The binder covers a patch of strands and adjoining loops on a DUF1573 domain-containing protein from Cytophagales. This surface offers leucine, valine and threonine side chains to lean against, backbone groups to hydrogen bond with, and several positively charged lysines.

The target sequence: MMLFVVAAFAQQQKDAAVNGPQITFEETEFNFGDIKQGEKVEHIFAFKNTGTAPLVLSNVLTTCGCTASEWPKEPLAPGKTAQIKVTFNSAGKMGVQNKVVTIVSNAVNAQEQVKMVGNIVPNNAAGR

The starting design, a 74-residue minibinder: SSSLYRMFLEGNMDKSDFISFAKQLAERGSPAARELYRLFKEGKDTLSEEEMKRIFLEQLPEIVRDMGIEPEEQ

All structures here are computed, so every effect on binding is a prediction and none is a measurement. Each step edits the binder and is compared with the parent sequence, the best design up to that point.

Problem: Tell me what Q24A/R28S does to predicted affinity for the target.

Solution: It lowers it sharply. In the binder's second helix, Q24 rests against target L61 and hydrogen bonds to T62, while R28 bonds to target N59 and the backbone of V60. Alanine and serine are probably too short to reach this strand. The variant has no reliable placement, and the parent sequence stays.

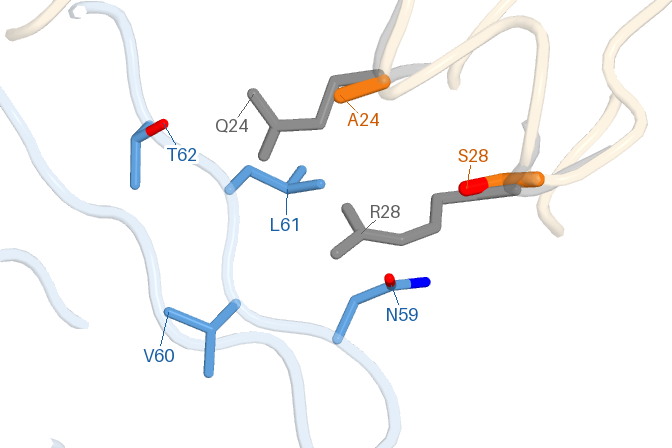
Q24A/R28S is overlaid on the earlier pose by target N59, V60, L61 and T62, with old side chains gray, new ones orange and target residues blue. In every panel, a dashed line is a polar contact in that particular model; only those that persist from model to model count as bonds in the text.

Problem: Does the N12Y/D17S variant hold on to the target more tightly?

Solution: Seemingly not; its modelled grip loosens greatly. Binder N12, in a loop, hydrogen bonds to the backbone of target V96, N98 and K99. D17, in the second helix, forms salt bridges with target K93 and K99. Tyrosine cannot copy the compact amide and serine lacks the charge, either of which could explain why no convincing complex emerges. Both edits are dropped.

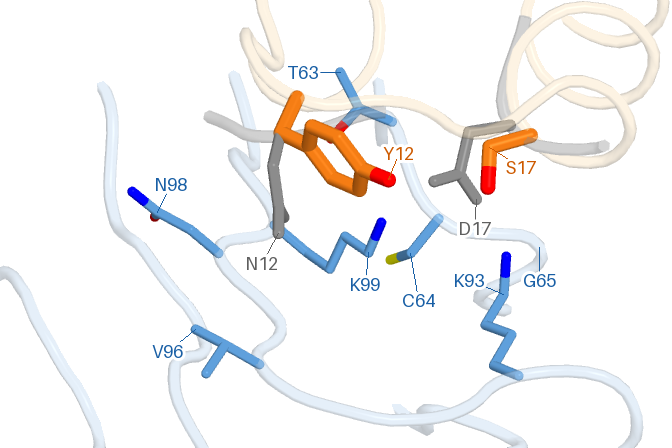
N12Y/D17S is overlaid on the earlier pose near target K93, V96, N98 and K99.

Problem: Is the L4R/M67H variant expected to keep, gain or lose binding?

Solution: It is likely to lose a great deal. L4, in the binder's first helix, sits against target L61 and T102, and M67, in the fourth, only grazes target N59 and L61. Putting a charge beside a greasy leucine may be costly, but the variant's position is too uncertain to tell. The parent sequence stands.

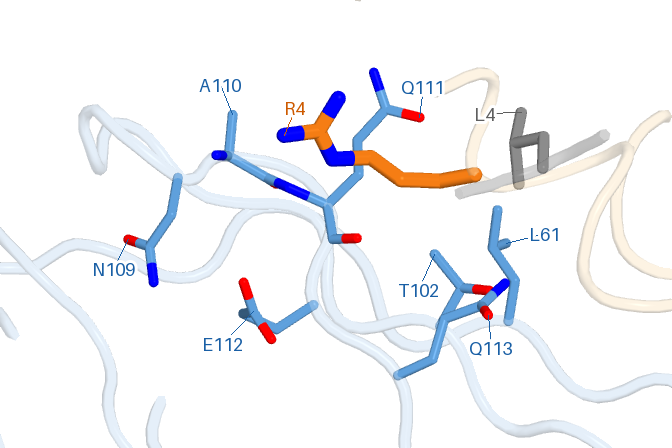
L4R is overlaid on the earlier pose near target L61, T102 and Q111.

Problem: Does S3A/E70D strengthen binding to the target?

Solution: No, predicted binding stays about the same. Binder S3, in the first helix, hydrogen bonds to target Q111 and Q113. Alanine gives up the bonds to Q111 but still touches it, and keeps the backbone bond to Q113. In the binder's tail, position 70 trades a backbone bond to Q111 for a glancing contact. These bonds appear dispensable, and the parent sequence is retained.

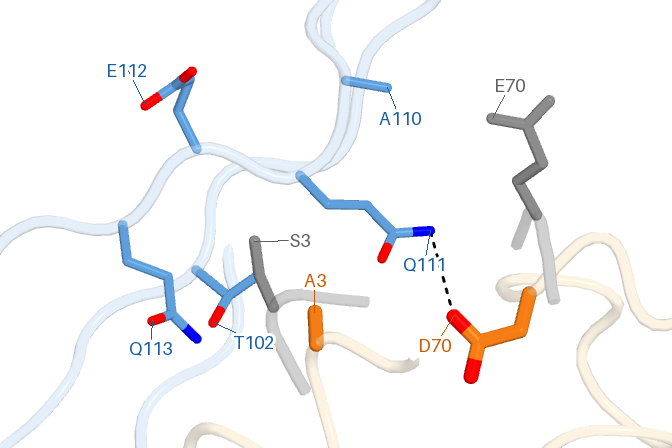
S3A/E70D is shown with target T102, Q111 and Q113.

Problem: Tell me what G11N/F21L does to predicted affinity.

Solution: It lowers it greatly, leaving no trustworthy pose. Binder G11 is a loop residue skimming target N98 and V100, and F21, in the second helix, lies against target T62. Asparagine may crowd the loop, or leucine may fill the ring's space poorly. Neither edit is kept.

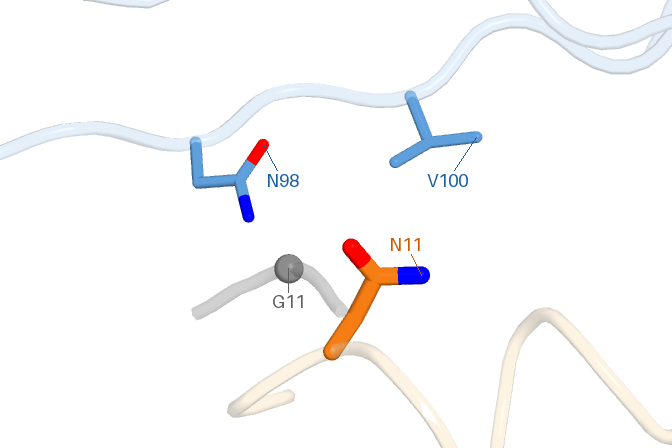
G11N is shown beside target N98 and V100.

Problem: Does the S2N/L4I variant hold on more tightly?

Solution: Seemingly yes; its modelled grip improves. Near the binder's N terminus, S2 brushes target Q111, whereas N2 makes no lasting contact. I4 keeps leucine's contact with target L61 and exchanges T102 for Q111, and binder F21 now reaches L61 too. Better nonpolar cover of L61 may help, though the two edits cannot be separated. This becomes the parent sequence.

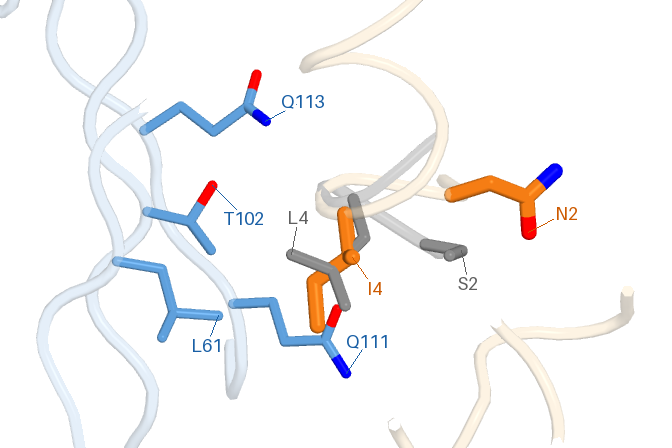
S2N/L4I is shown with target L61, T102, Q111 and Q113.

Problem: Should we expect G11S/R28M to keep, gain or lose binding?

Solution: It is likely to gain a great deal. In the binder's loop, S11 adds a small hydroxyl that hydrogen bonds to target T63. R28 has been touching target N59 and W71 and bonding to N59 and the V60 backbone; methionine instead lays its flexible, nonpolar chain on L61. Binder I4 and F21 leave L61, and E10 loses a backbone bond to target N98. The new contacts plausibly outweigh these losses, and both edits are carried forward.

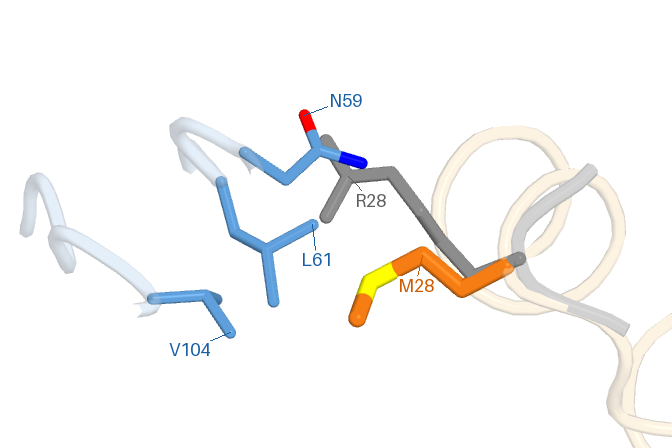
R28M is shown near target N59, L61 and V104, with the old binder overlaid on the new pose.

Problem: Does I55R/E70D strengthen binding?

Solution: No, predicted binding gets weaker. Binder position 55, in the fourth helix, and position 70, in the tail, make no consistent target contact before or after, so the interface offers no explanation. Arginine might disturb the binder's own fold. The parent sequence is unchanged.

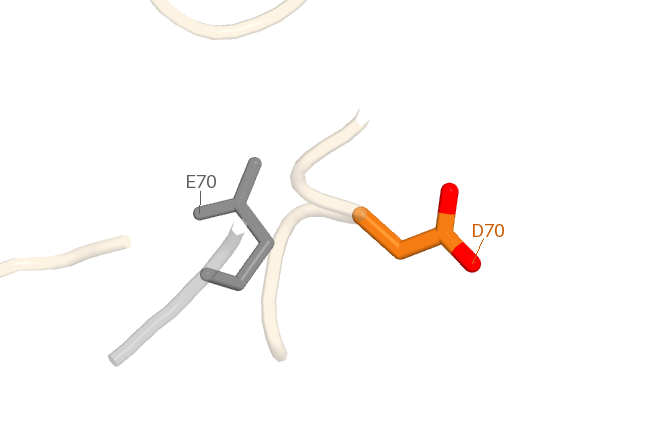
E70D is shown with the old binder overlaid on the new pose and no target residue close enough to draw.

Problem: Tell me what Q24L/E72A does to predicted affinity.

Solution: It lowers it steeply. Binder L24 still touches target L61, but has no amide for glutamine's hydrogen bond to the T62 backbone. Binder S20 gains contacts with target C64 and G65, while D17 loses touch with T63. Since position 72, in the tail, stays clear of the target, the missing bond is the likelier cause. The variant is set aside.

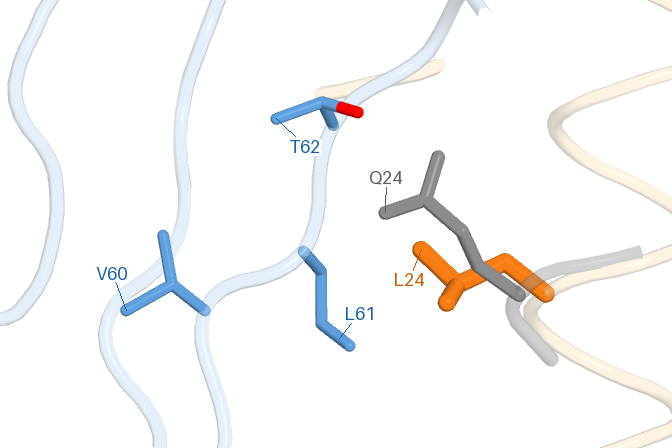
Q24L is shown with target V60, L61 and T62.

Problem: Does the M7T/N12Y variant hold on more tightly?

Solution: Seemingly not; its modelled grip is far looser, with no settled pose. M7, in the binder's first helix, nestles among target L61, T62, T63, V100 and T102, a spread that short threonine is unlikely to span. N12Y again removes the amide facing the target's backbone. Either could be responsible, and the parent sequence remains.

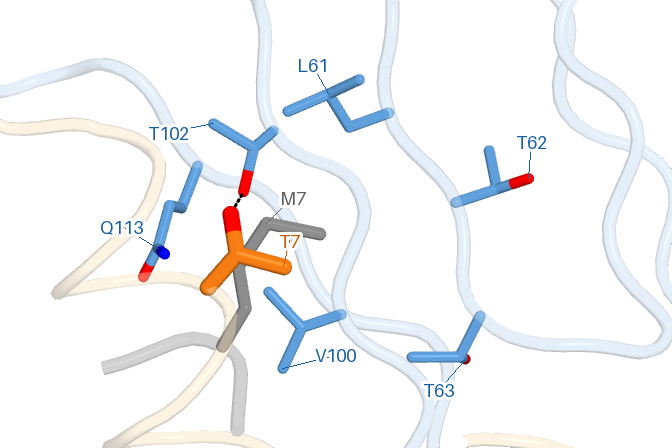
M7T is shown among target L61, T62, T63, V100 and T102.

Problem: I would be grateful to learn whether M7Y/Q24M is expected to keep, gain or lose binding.

Solution: It is likely to lose heavily. A rigid tyrosine ring may not fit where binder M7 bends between target L61 and V100, and methionine cannot reproduce the bond from binder Q24 to the target's T62 backbone. With no dependable structure, these remain inferences. Neither edit goes forward.

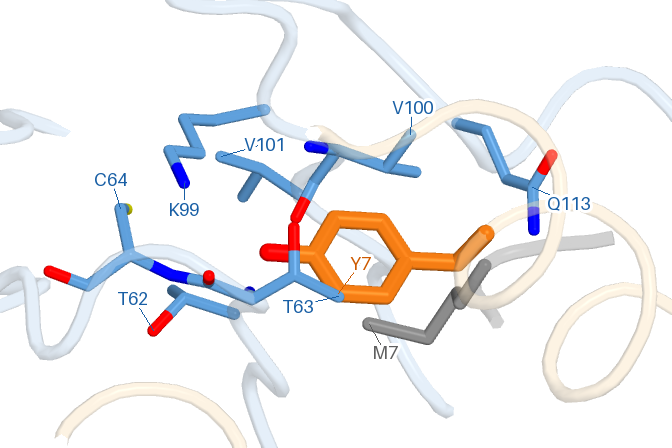
M7Y is overlaid on the earlier pose near target T62, T63 and V100.

Problem: Does R6Y/M28H strengthen binding?

Solution: No, predicted binding gets much weaker. In the binder's first helix, R6 only grazes target Q113, while Y6 presses against it and V100. H28 hydrogen bonds to target N59 but abandons methionine's contact with L61. Binder N12 also loses its close fit against target N98, and D17 against T63. The new contacts apparently fail to repay those lost, so the parent sequence holds.

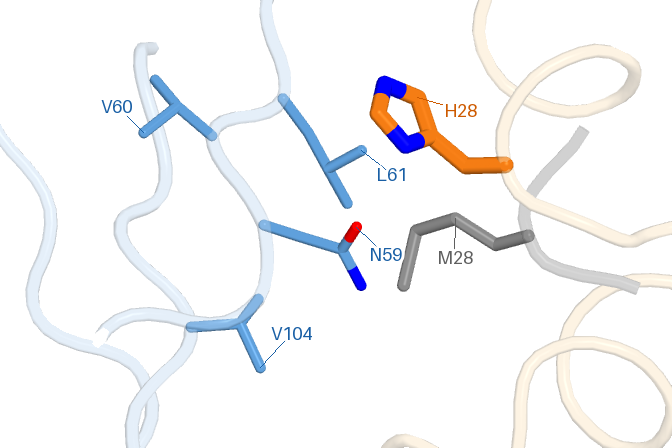
M28H is shown with target N59, V60, L61 and V104.

Problem: Tell me what D17Q/Q24F does to predicted affinity.

Solution: It lowers it drastically, and the binder finds no clear seat. Binder D17 lies against target T63 and C64 and pairs with K93 and K99; neutral glutamine cannot form those salt bridges. Phenylalanine at binder position 24 cannot bond to the target's T62 backbone. Both losses may matter, and the edits are discarded.

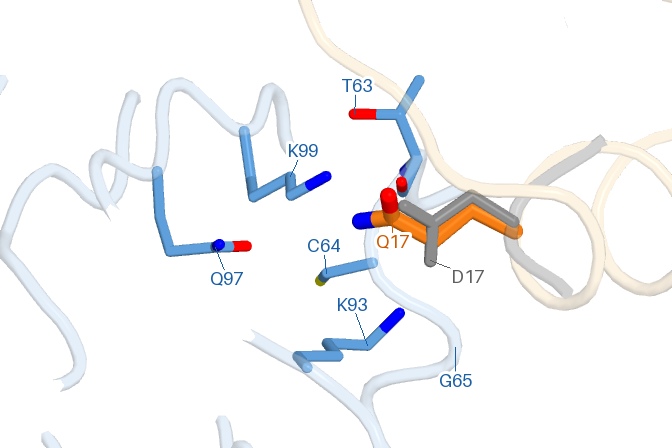
D17Q is overlaid on the earlier pose near target T63, C64, K93 and K99.

Problem: Does the S11T/S20N variant hold on more tightly?

Solution: Seemingly not; its modelled grip slackens greatly. Binder S11 bonds to target T63, and S20, in the second helix, just brushes target G65. Threonine keeps the hydroxyl but adds a methyl group, and asparagine also outgrows serine. Crowding is plausible, although the resulting pose is too doubtful to show it. The parent sequence continues.

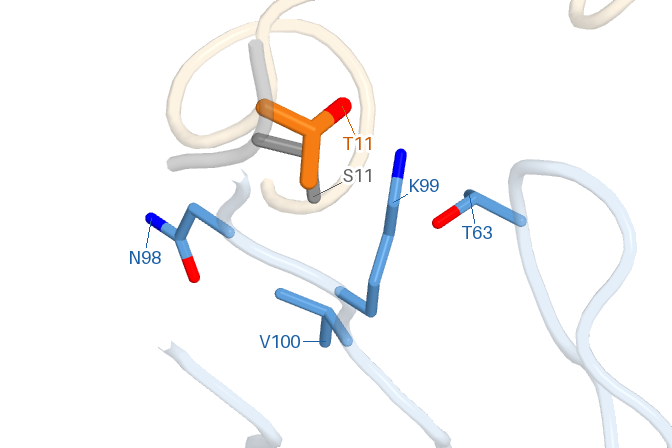
S11T is shown with target T63, N98, K99 and V100.

Problem: Is S3A/F18L expected to keep, gain or lose binding?

Solution: It is likely to gain. Binder A3 preserves serine's backbone bond to target Q113, and position 18, in the second helix, has no regular target contact with either side chain. The contacts therefore do not explain the gain. Alanine's preference for helices or leucine's fit within the binder might contribute. Both edits enter the parent sequence.

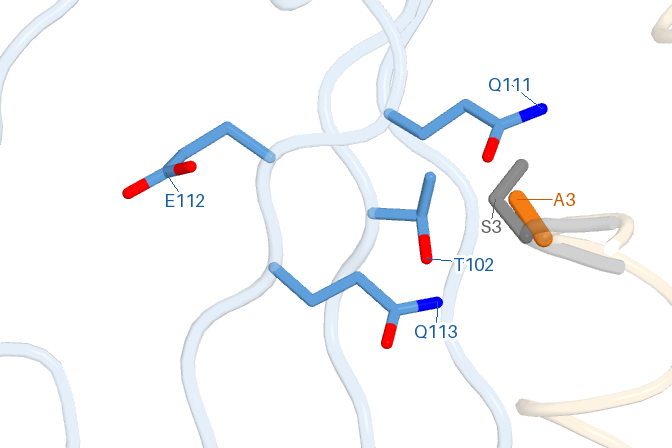
S3A is shown near target T102, Q111 and Q113.

Problem: Does I19A/I69L strengthen binding?

Solution: No, predicted binding stays about the same. Binder position 19, in the second helix, remains out of contact with the target, and position 69, in the tail, goes from no stable contact to a faint touch on target Q111. The interface hardly changes, and the parent sequence is kept.

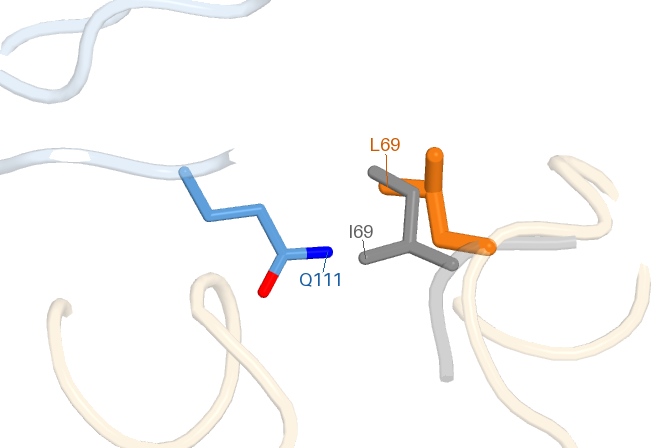
I69L is shown beside target Q111.

Problem: Tell me what E35R/Y37R does to predicted affinity.

Solution: It leaves it essentially unchanged. Both positions belong to the binder's third helix and engage the target neither before nor after, which probably explains why the added positive charge matters so little. The edits are not adopted.

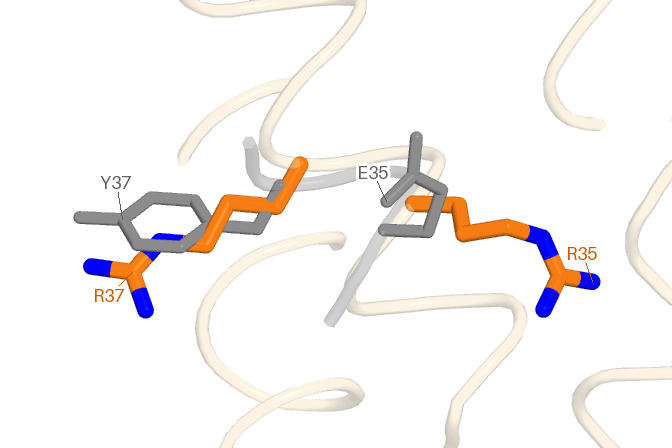
E35R/Y37R is shown with no target residue close enough to draw.

The best design overall comes from the S3A/F18L step and carries S2N/S3A/L4I/G11S/F18L/R28M. It is predicted to bind far better than the starting design, with a confidently modelled interface.

Its sequence: SNAIYRMFLESNMDKSDLISFAKQLAEMGSPAARELYRLFKEGKDTLSEEEMKRIFLEQLPEIVRDMGIEPEEQ

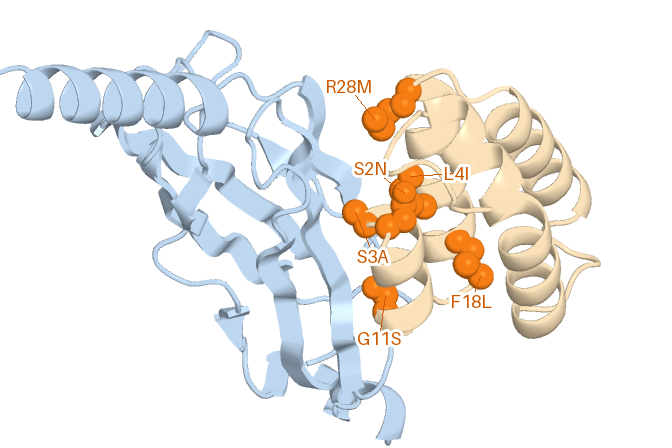
The final complex shows the target in pale blue and the binder in pale orange, with side chains that differ from the start as orange spheres.

What does this target want from a binder? Every step pairs two edits, so preferences at single positions are inferred. The predictions favor flexible nonpolar side chains over the target's strands: binder M7 among L61, T62, T63, V100 and T102, and binder M28 on L61. Around these they favor closely matched polar groups, with a small serine at binder position 11 for target T63, an asparagine at 12 for the backbone of V96, N98 and K99, and a glutamine at 24 for the backbone of T62. The target's lysines are met by acids, with binder D17 pairing with K93 and K99, and the unedited D14 and E10 with K93 and K115 respectively.

The predictions argue against removing the amide at binder position 12 or 24, neutralizing 17, putting threonine or tyrosine at 7, going larger than serine at 11, or placing serine or histidine at 28. Edits away from the interface can still shift predicted binding, but the favored design rests on nonpolar cover for the target's L61 patch, bordered by hydrogen bonds to its backbone and salt bridges to its lysines.